# Nanobody variants against a four helix bundle protein

The target is a four helix bundle protein from the Bacteroidota/Chlorobiota group: MRDFKKFVVWQLSHSLVLNIYQVTKNFPKEEIFGLTSQIRRSFASISYNISEGAGRVSEKEFANFINIALGSSNEAENQLLLAKDLGYISQDDFEILNNDLILIKKQLVSLRNKLIK

The starting nanobody, numbered sequentially along its chain: QVQLQESGGGLVQAGGSLRLSCTTSGFPIVIIAVSWFRQAPGEEREFVGAIKRLGGRTYYADSVKGRFTISRDNAKNTFYLQMNSLKTEDTAVYYCAALTPLGKSYDEPEEPAYWGQGTQVTVSS

The two are predicted to dock like this:
């Protein structure tokens, strides 16, 4: 059985989730069950699907979960844009977080390519 | 996961200015903050200042407040220490260090996990 904690992309995704929880603490309270909840869920889903896929027997199944993680990363990117446009995060923090997310996407694609070959 | 490399040290006259660079490589996503430290011969390492990766908040030791400024260039993954109004007591080896949540004890979240090799700053009178 694979140890999901050894995957660099999981380690990076986990770090990003921690950053999202810190950043969203200052979102308006009316967003607790809105964007705050939604963005935390989308970012966490990236790391959750990596770990779920790592526990599967076949590389095909693992790759399917990596595809789900990629979908979550696109939803997360949309939510970062929304948070920036609403003024909940600064332009500088948006650029940092968005670049972090781009790195995660590249790592996910690389892992998927290894799994489907 | 992170490598740090200082540059920009050298010899400068008292009252002068110097800018140090700290270039990060590897996975900057794991960096919470970059700190600057200095060490004069025979002395313990001294905190100079720090900058948070998110939010960009800066912190300075009293001995350098008003003279030194920390900044960053996110596109270059580089952090800067601008040193103005330099004094002979600023002579030291300057280190940059990265605080990260990964690869360290959860009991000590503010202790830097990665250190650069250092760059010498010498301030002559």
């Amino acid at each position: 059985m694979r140890d999901f904690k050894k995957f660099v992309v999981w380690q990076l995704s986990h770090s990003l989730v921690l950053n999202i929880y810190q950043v969203t603490k200052n979102f308006p309270k009316e967003e607790i069950f809105g964007l705050t909840s939604q963005i935390r869920r989308s970012f966490a889903s990236i790391s959750y699907n990596i770990s779920e896929g790592a526990g599967r027997v076949s590389e095909k199944e693992f790759a399917n979960f990596i595809n789900i993680a990629l979908g979550s990363s696109n939803e997360a990117e949309n939510q970062l844009l929304l948070a920036k446009d609403l003024g909940y995060i600064s332009q500088d923090d948006f650029e940092i977080l968005n670049n972090d997310l781009i790195l995660i996407k590249k790592q996910l694609v690389s892992l998927r390519n290894k799994l489907i070959k | 996961q992170v490598q740090l490399q200082e540059s920009g040290g050298g010899l400068v006259q008292a009252g002068g200015s110097l800018r140090l660079s700290c270039t990060t490589s590897g996975f900057p996503i794991v960096i919470i903050a970059v700190s600057w430290f200095r060490q004069a011969p025979g002395e313990e390492r001294e905190f100079v200042g720090a900058i948070k990766r998110l939010g960009g908040r800066t912190y300075y030791a009293d001995s350098v407040k008003g003279r030194f400024t920390i900044s960053r260039d996110n596109a270059k993954n580089t952090f800067y220490l601008q040193m103005n109004s330099l004094k002979t007591e600023d002579t030291a080896v300057y280190y940059c260090a990265a605080l990260t949540p990964l690869g360290k004890s959860y009991d000590e979240p503010e202790e830097p996990a990665y250190w650069g090799q250092g760059t010498q700053v010498t301030v002559s009178s």

All structures and binding effects are computed predictions, not measurements.

## Ile29 to asparagine, Leu54 to proline

Swapping in asparagine in place of the binder's Ile29 and proline in place of its Leu54 is predicted to leave a far weaker binder. Originally, Ile29 in CDR1 rests against target Leu12, Asp100 and Ile104, and Leu54 in CDR2 against target Asn19, Asp93, Ile96 and Leu97. The mutant has no reliable pose. A polar amide may suit the first patch poorly, and proline may distort CDR2.

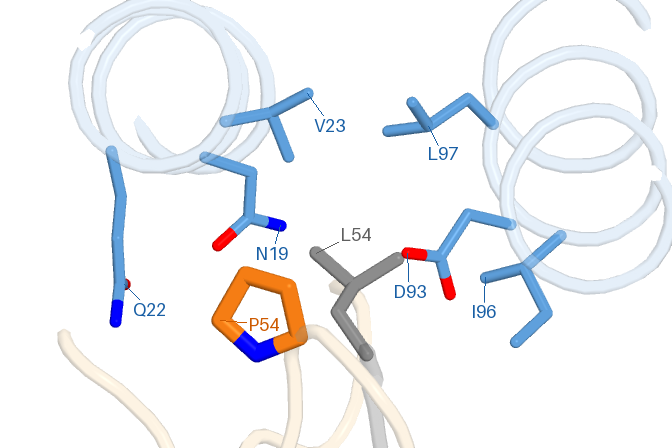
Proline (orange) in place of Leu54 (gray), overlaid on the earlier pose, with target residues including Asn19, Asp93 and Leu97 in blue. The close-ups each come from a single predicted structure, whose polar contacts are dashed; only those that persist from model to model count as bonds in the text.

## Phe27 to methionine, Arg53 to asparagine

Modeling suggests that methionine in place of Phe27 and asparagine in place of Arg53 greatly loosen binding versus the running best, still the starting design. Phe27 in CDR1 covers target Val8 and Leu12, while Arg53 in CDR2 forms a salt bridge with target Asp100. The mutant cannot be placed confidently, perhaps because it lacks the aromatic ring, the positive charge, or both.

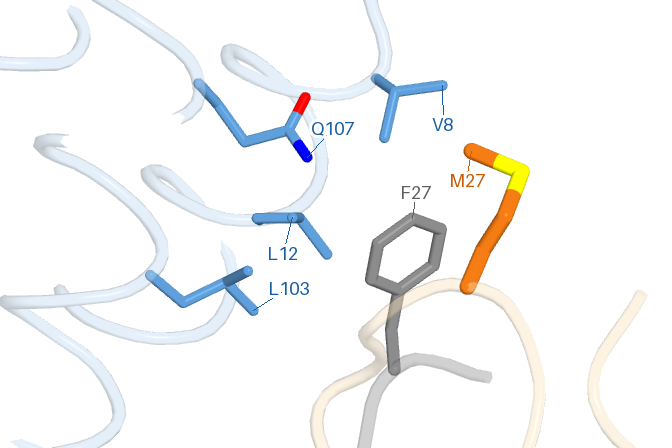
Methionine in place of Phe27, overlaid on the earlier pose near target Val8, Leu12 and Leu103.

## Leu54 and Leu102 to isoleucine

Relative to the running best, isoleucine in place of both Leu54 and Leu102 seems to leave predicted complex formation about the same. Ile54 keeps leucine's target neighbors. In CDR3, Ile102 reaches target Gln11 where leucine has no steady partner, and framework Arg72 gains a salt bridge to target Asp93. These additions bring no clear benefit, and neither change is kept.

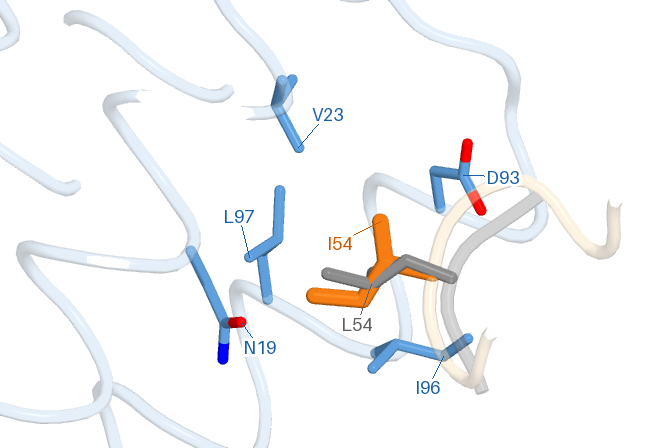
Isoleucine in place of Leu54, beside target Asn19, Asp93, Ile96 and Leu97.

## Leu54 to valine, Pro112 to methionine

Given valine in place of Leu54 and methionine in place of Pro112, the model expects improved binding, and this mutant becomes the running best. Val54 keeps target Asp93 and Leu97 but exchanges Asn19 and Ile96 for Val23. The binder's Phe27 now reaches target Leu103, and its Arg72 pairs with target Asp93. The smaller valine may let the nanobody settle more snugly. Position 112 in CDR3 has no steady contact before or after, though an indirect contribution remains possible.

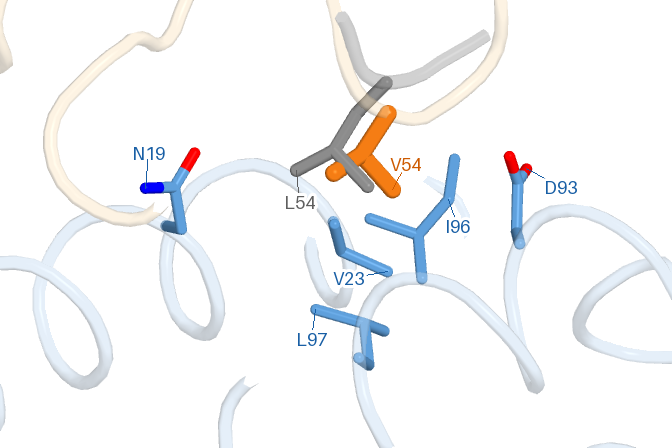
Valine in place of Leu54, beside target Val23, Asp93 and Leu97.

## Ile29 and Val54 to leucine

Putting leucine in place of both Ile29 and Val54 is expected to make a weaker binder, so the running best stands. Leu29 retains target Leu12 and Asp100, loses Leu16 and Ile104, and gains Ser15 and a backbone hydrogen bond to Asn19. Leu54 adds target Asn19 and Ile96 to valine's contacts. Shape may matter more here than the extent of contact.

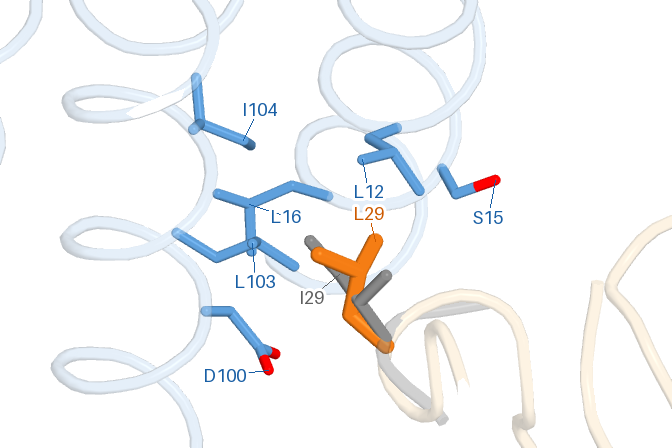
Leucine in place of Ile29, among target Leu12, Ser15, Leu16 and Asp100.

## Ile31 to valine, Val54 to proline

Modeling suggests that valine in place of Ile31 and proline in place of Val54 loosen binding sharply, and both are dropped. Ile31 in CDR1 only grazes target Asn19, whereas Val54 sits against target Val23, Asp93 and Leu97. No dependable pose emerges. Proline, which restricts the backbone and lacks an amide hydrogen, is the likelier cause given the first mutant, although neither mutant isolates it.

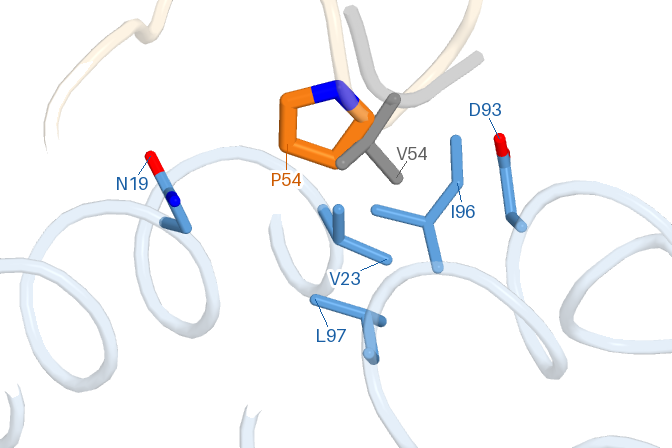
Proline in place of Val54, near target Val23, Asp93 and Leu97.

## Ile29 to leucine, Val54 to methionine

Relative to the running best, leucine in place of Ile29 and methionine in place of Val54 are predicted to strongly disfavor complex formation. Leu29 again loses target Leu16 and Ile104, while Met54 adds target Ile96. Elsewhere, the binder's Gln1 loses its hydrogen bond to target Gln11, Phe27 leaves target Leu103, and Arg72 parts from target Asp93. Such scattered losses suggest a shift of the whole nanobody. Neither change is kept.

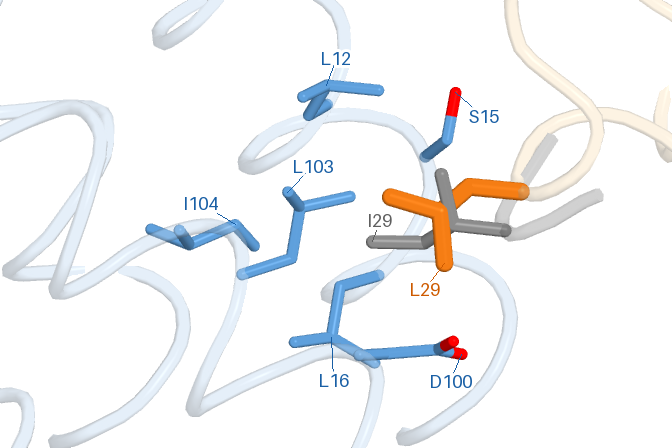
Leucine in place of Ile29, with target Leu12, Leu16, Asp100 and Ile104.

## Ile29 to valine, Arg53 to tyrosine

Given valine in place of Ile29 and tyrosine in place of Arg53, the model expects greatly diminished binding, leaving the running best unchanged. The pose is too uncertain to assign new contacts. Valine shortens the side chain facing target Leu12 and Ile104 but stays hydrophobic. Neutral tyrosine cannot reproduce the salt bridge to target Asp100, making it the more plausible cause.

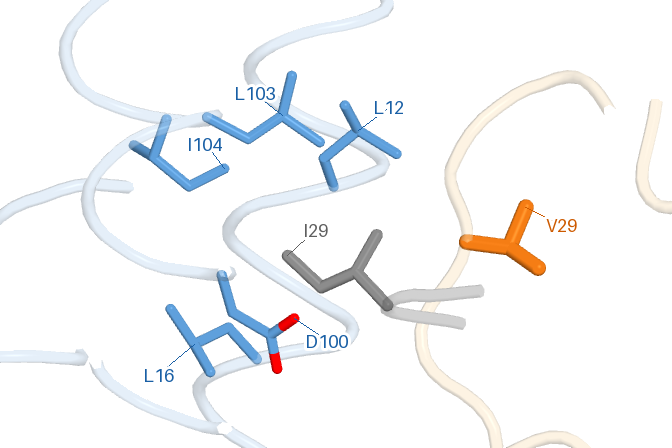
Valine in place of Ile29, overlaid on the earlier pose near target Leu12, Leu16 and Asp100.

## Ile31 to aspartate, Pro101 to phenylalanine

Introducing aspartate in place of Ile31 and phenylalanine in place of Pro101 is predicted to give a much weaker binder, so neither carries forward. Position 31 still only brushes target Asn19. In CDR3, Phe101 trades proline's contact with target Leu18 for Trp10, Gln11 and His14. The binder's Pro28, Val30 and Arg53 gain contacts, but its Phe27 and Ile29 both leave target Leu12, and its Gln1 loses the bond to target Gln11. The large ring may pull CDR1 out of position.

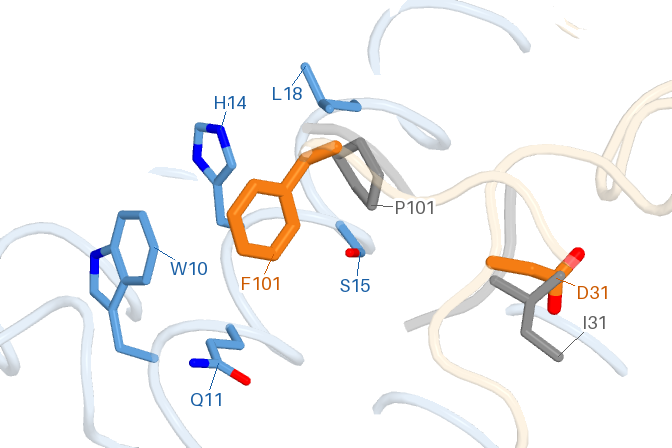
Phenylalanine in place of Pro101 and aspartate in place of Ile31, with the earlier binder overlaid on the new pose near target Trp10, His14 and Leu18.

## Ile31 to valine, Gly55 to isoleucine

The modeled complex suggests that valine in place of Ile31 and isoleucine in place of Gly55 loosen binding, and the running best holds. Val31 gives up a marginal contact with target Asn19. Ile55 in CDR2 preserves the backbone hydrogen bond to target Asp93 and adds contacts with Gln22 and Val23, but the binder's Ile29 loses target Leu16. Added bulk in one loop may unsettle the other.

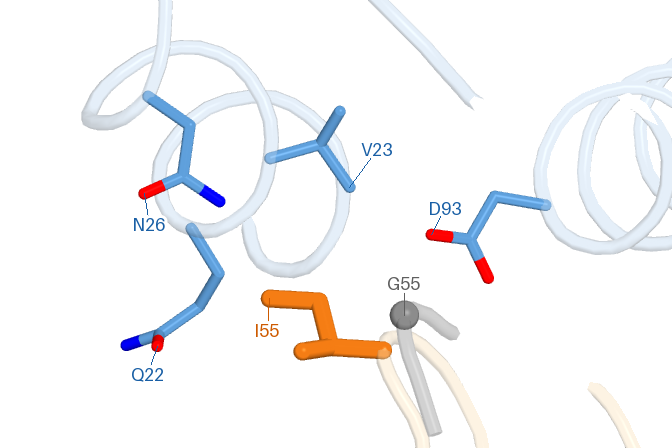
Isoleucine in place of Gly55, beside target Gln22, Val23 and Asp93.

## Ile29 to arginine, Val30 to glutamine

Against the running best, arginine in place of Ile29 and glutamine in place of Val30 seem to heavily disfavor the modeled complex, and both are set aside. Beforehand, Val30 in CDR1 touches target Ser15, and Ile29 lies among target Leu12, Leu16, Asp100 and Ile104. The mutant finds no convincing pose. Despite the aspartate, this patch is probably too hydrophobic and confined for a long, charged side chain.

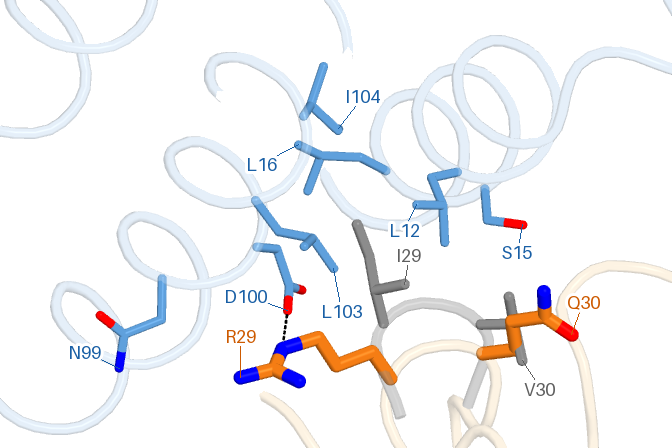
Arginine in place of Ile29 and glutamine in place of Val30, near target Leu12, Ser15 and Asp100.

## Phe27 to isoleucine, Ile29 to methionine

With isoleucine in place of Phe27 and methionine in place of Ile29, the model expects diminished binding, so neither stays. Ile27 loses target Val8 and only skims Leu12 and Leu103. Met29 exchanges target Leu16 for Leu103, and the binder's Gln1 no longer bonds to target Gln11. Isoleucine appears too small to span the surface that the ring covers, though methionine may share the blame.

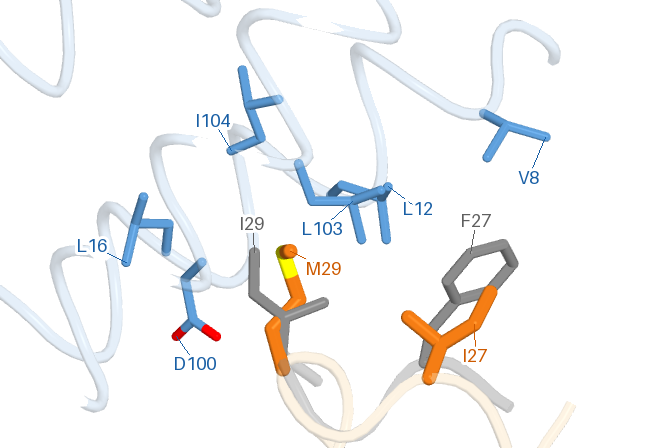
Isoleucine in place of Phe27 and methionine in place of Ile29, near target Val8, Leu12 and Leu103.

## Ile29 to valine, Val30 to leucine

Swapping in valine in place of Ile29 and leucine in place of Val30 is predicted to give a stronger binder, the new running best. Val29 keeps target Leu12, Leu16 and Asp100, trading Ile104 for Ser15. Position 30 moves from target Ser15 to Leu12, a natural partner for leucine. The smaller and larger side chains may fit as a pair. This also points to Tyr53 as the trouble in the earlier Val29 mutant.

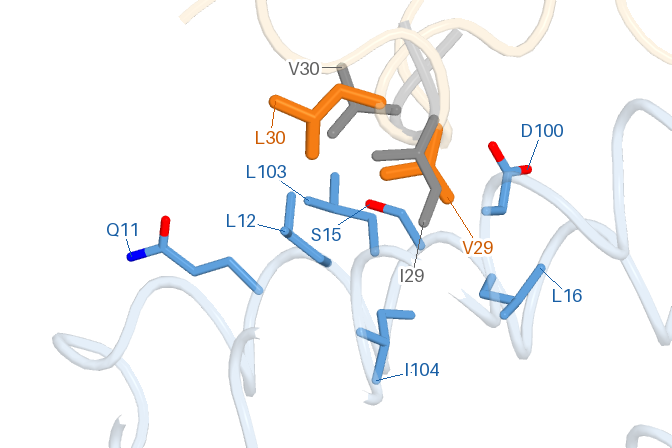
Valine in place of Ile29 and leucine in place of Val30, beside target Leu12, Ser15 and Leu16.

## Ile32 to aspartate, Leu102 to glycine

The modeled complex suggests that aspartate in place of Ile32 and glycine in place of Leu102 tighten binding, and both join the running best. In CDR1, Ile32 grazes target Asn19 and Gln22, and Asp32 only Asn19. Gly102 lightly touches target Leu18, where leucine has no steady contact. These faint contacts do not explain the gain.

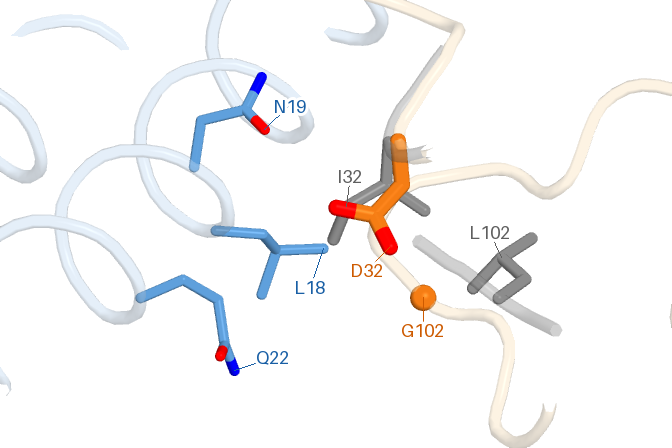
Aspartate in place of Ile32 and glycine in place of Leu102, near target Leu18, Asn19 and Gln22.

## Phe27 to tyrosine, Gly55 to glutamate

Relative to the running best, tyrosine in place of Phe27 and glutamate in place of Gly55 leave predicted complex formation essentially unaffected, and neither is adopted. Tyr27 covers target Val8, Leu12 and Leu103 as phenylalanine does, suggesting that the ring is what matters. Glu55 keeps the backbone bond to target Asp93 and adds a hydrogen bond to target Asn26, without evident benefit.

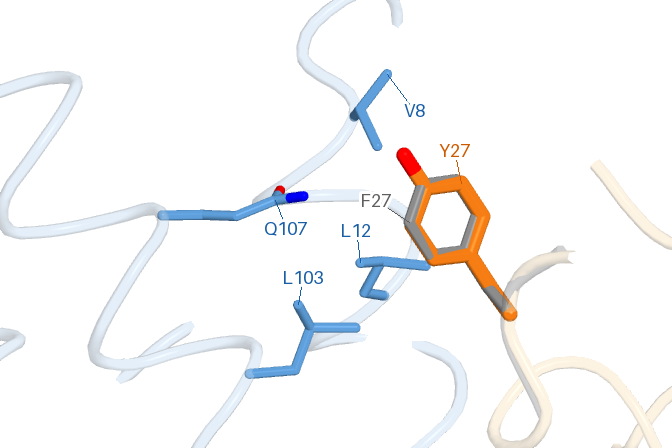
Tyrosine in place of Phe27, beside target Val8, Leu12 and Leu103.

## Asp32 to histidine, Pro101 to glycine

Given histidine in place of Asp32 and glycine in place of Pro101, the model expects roughly unaltered binding, so the running best remains. His32 leans on target Gln22 instead of brushing Asn19. Gly101 reduces proline's contacts with target Ser15 and Leu18 to a light touch on Leu18, while the binder's Val29 gains a backbone hydrogen bond to target Ser15. Gains and losses may cancel.

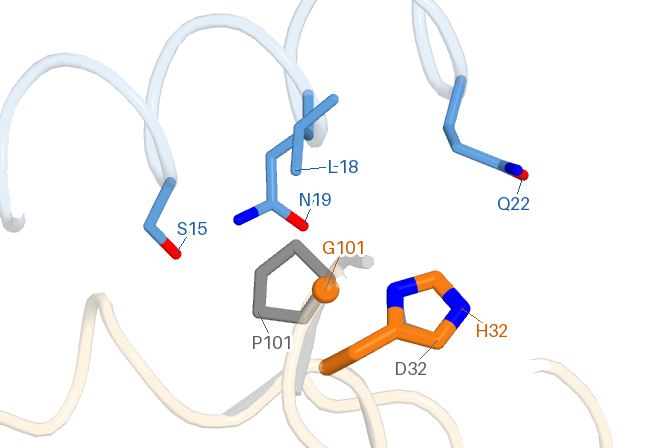
Histidine in place of Asp32 and glycine in place of Pro101, near target Ser15, Leu18 and Gln22.

## The resulting design and the target's preferences

The best design overall carries Val29, Leu30, Asp32, Val54, Gly102 and Met112. It has a confidently modeled interface and is predicted to bind far better than the start.

Its sequence: QVQLQESGGGLVQAGGSLRLSCTTSGFPVLIDAVSWFRQAPGEEREFVGAIKRVGGRTYYADSVKGRFTISRDNAKNTFYLQMNSLKTEDTAVYYCAALTPGGKSYDEPEEMAYWGQGTQVTVSS

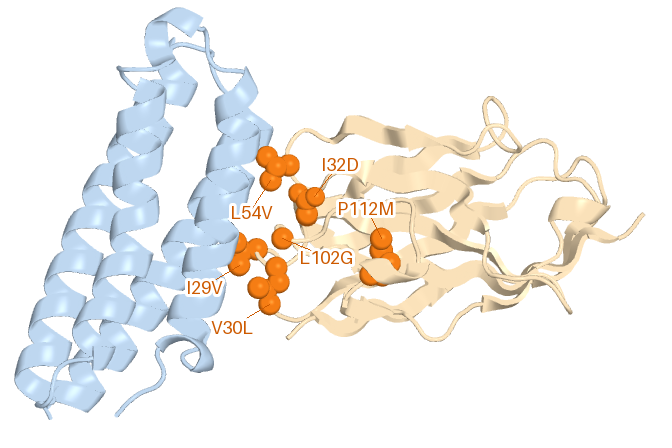
The whole final complex, with the target pale blue, the binder pale orange and side chains that differ from the start as orange spheres.

The predictions favor a hydrophobic stretch of CDR1 centered on the helical surface around target Leu12. Binder position 27 does best with an aromatic ring spanning target Val8, Leu12 and Leu103. Position 29 suits a compact, beta-branched side chain that reaches target Leu16, preferably valine paired with Leu30.

In CDR2, they favor Arg53 opposite target Asp100, a small hydrophobic valine at 54 against target Val23 and Leu97, and a backbone hydrogen bond from 55 to target Asp93. Framework Gln1, Arg72 and Asn74 engage target Gln11, Asp93 and Ile96, respectively, and Pro101 in CDR3 rests on target Ser15 and Leu18.

The predictions argue against polar residues, leucine or methionine at binder position 29, loss of the charge at 53, proline or methionine at 54, and a bulky ring at 101. Because every mutant pairs two changes, each of these preferences remains an inference.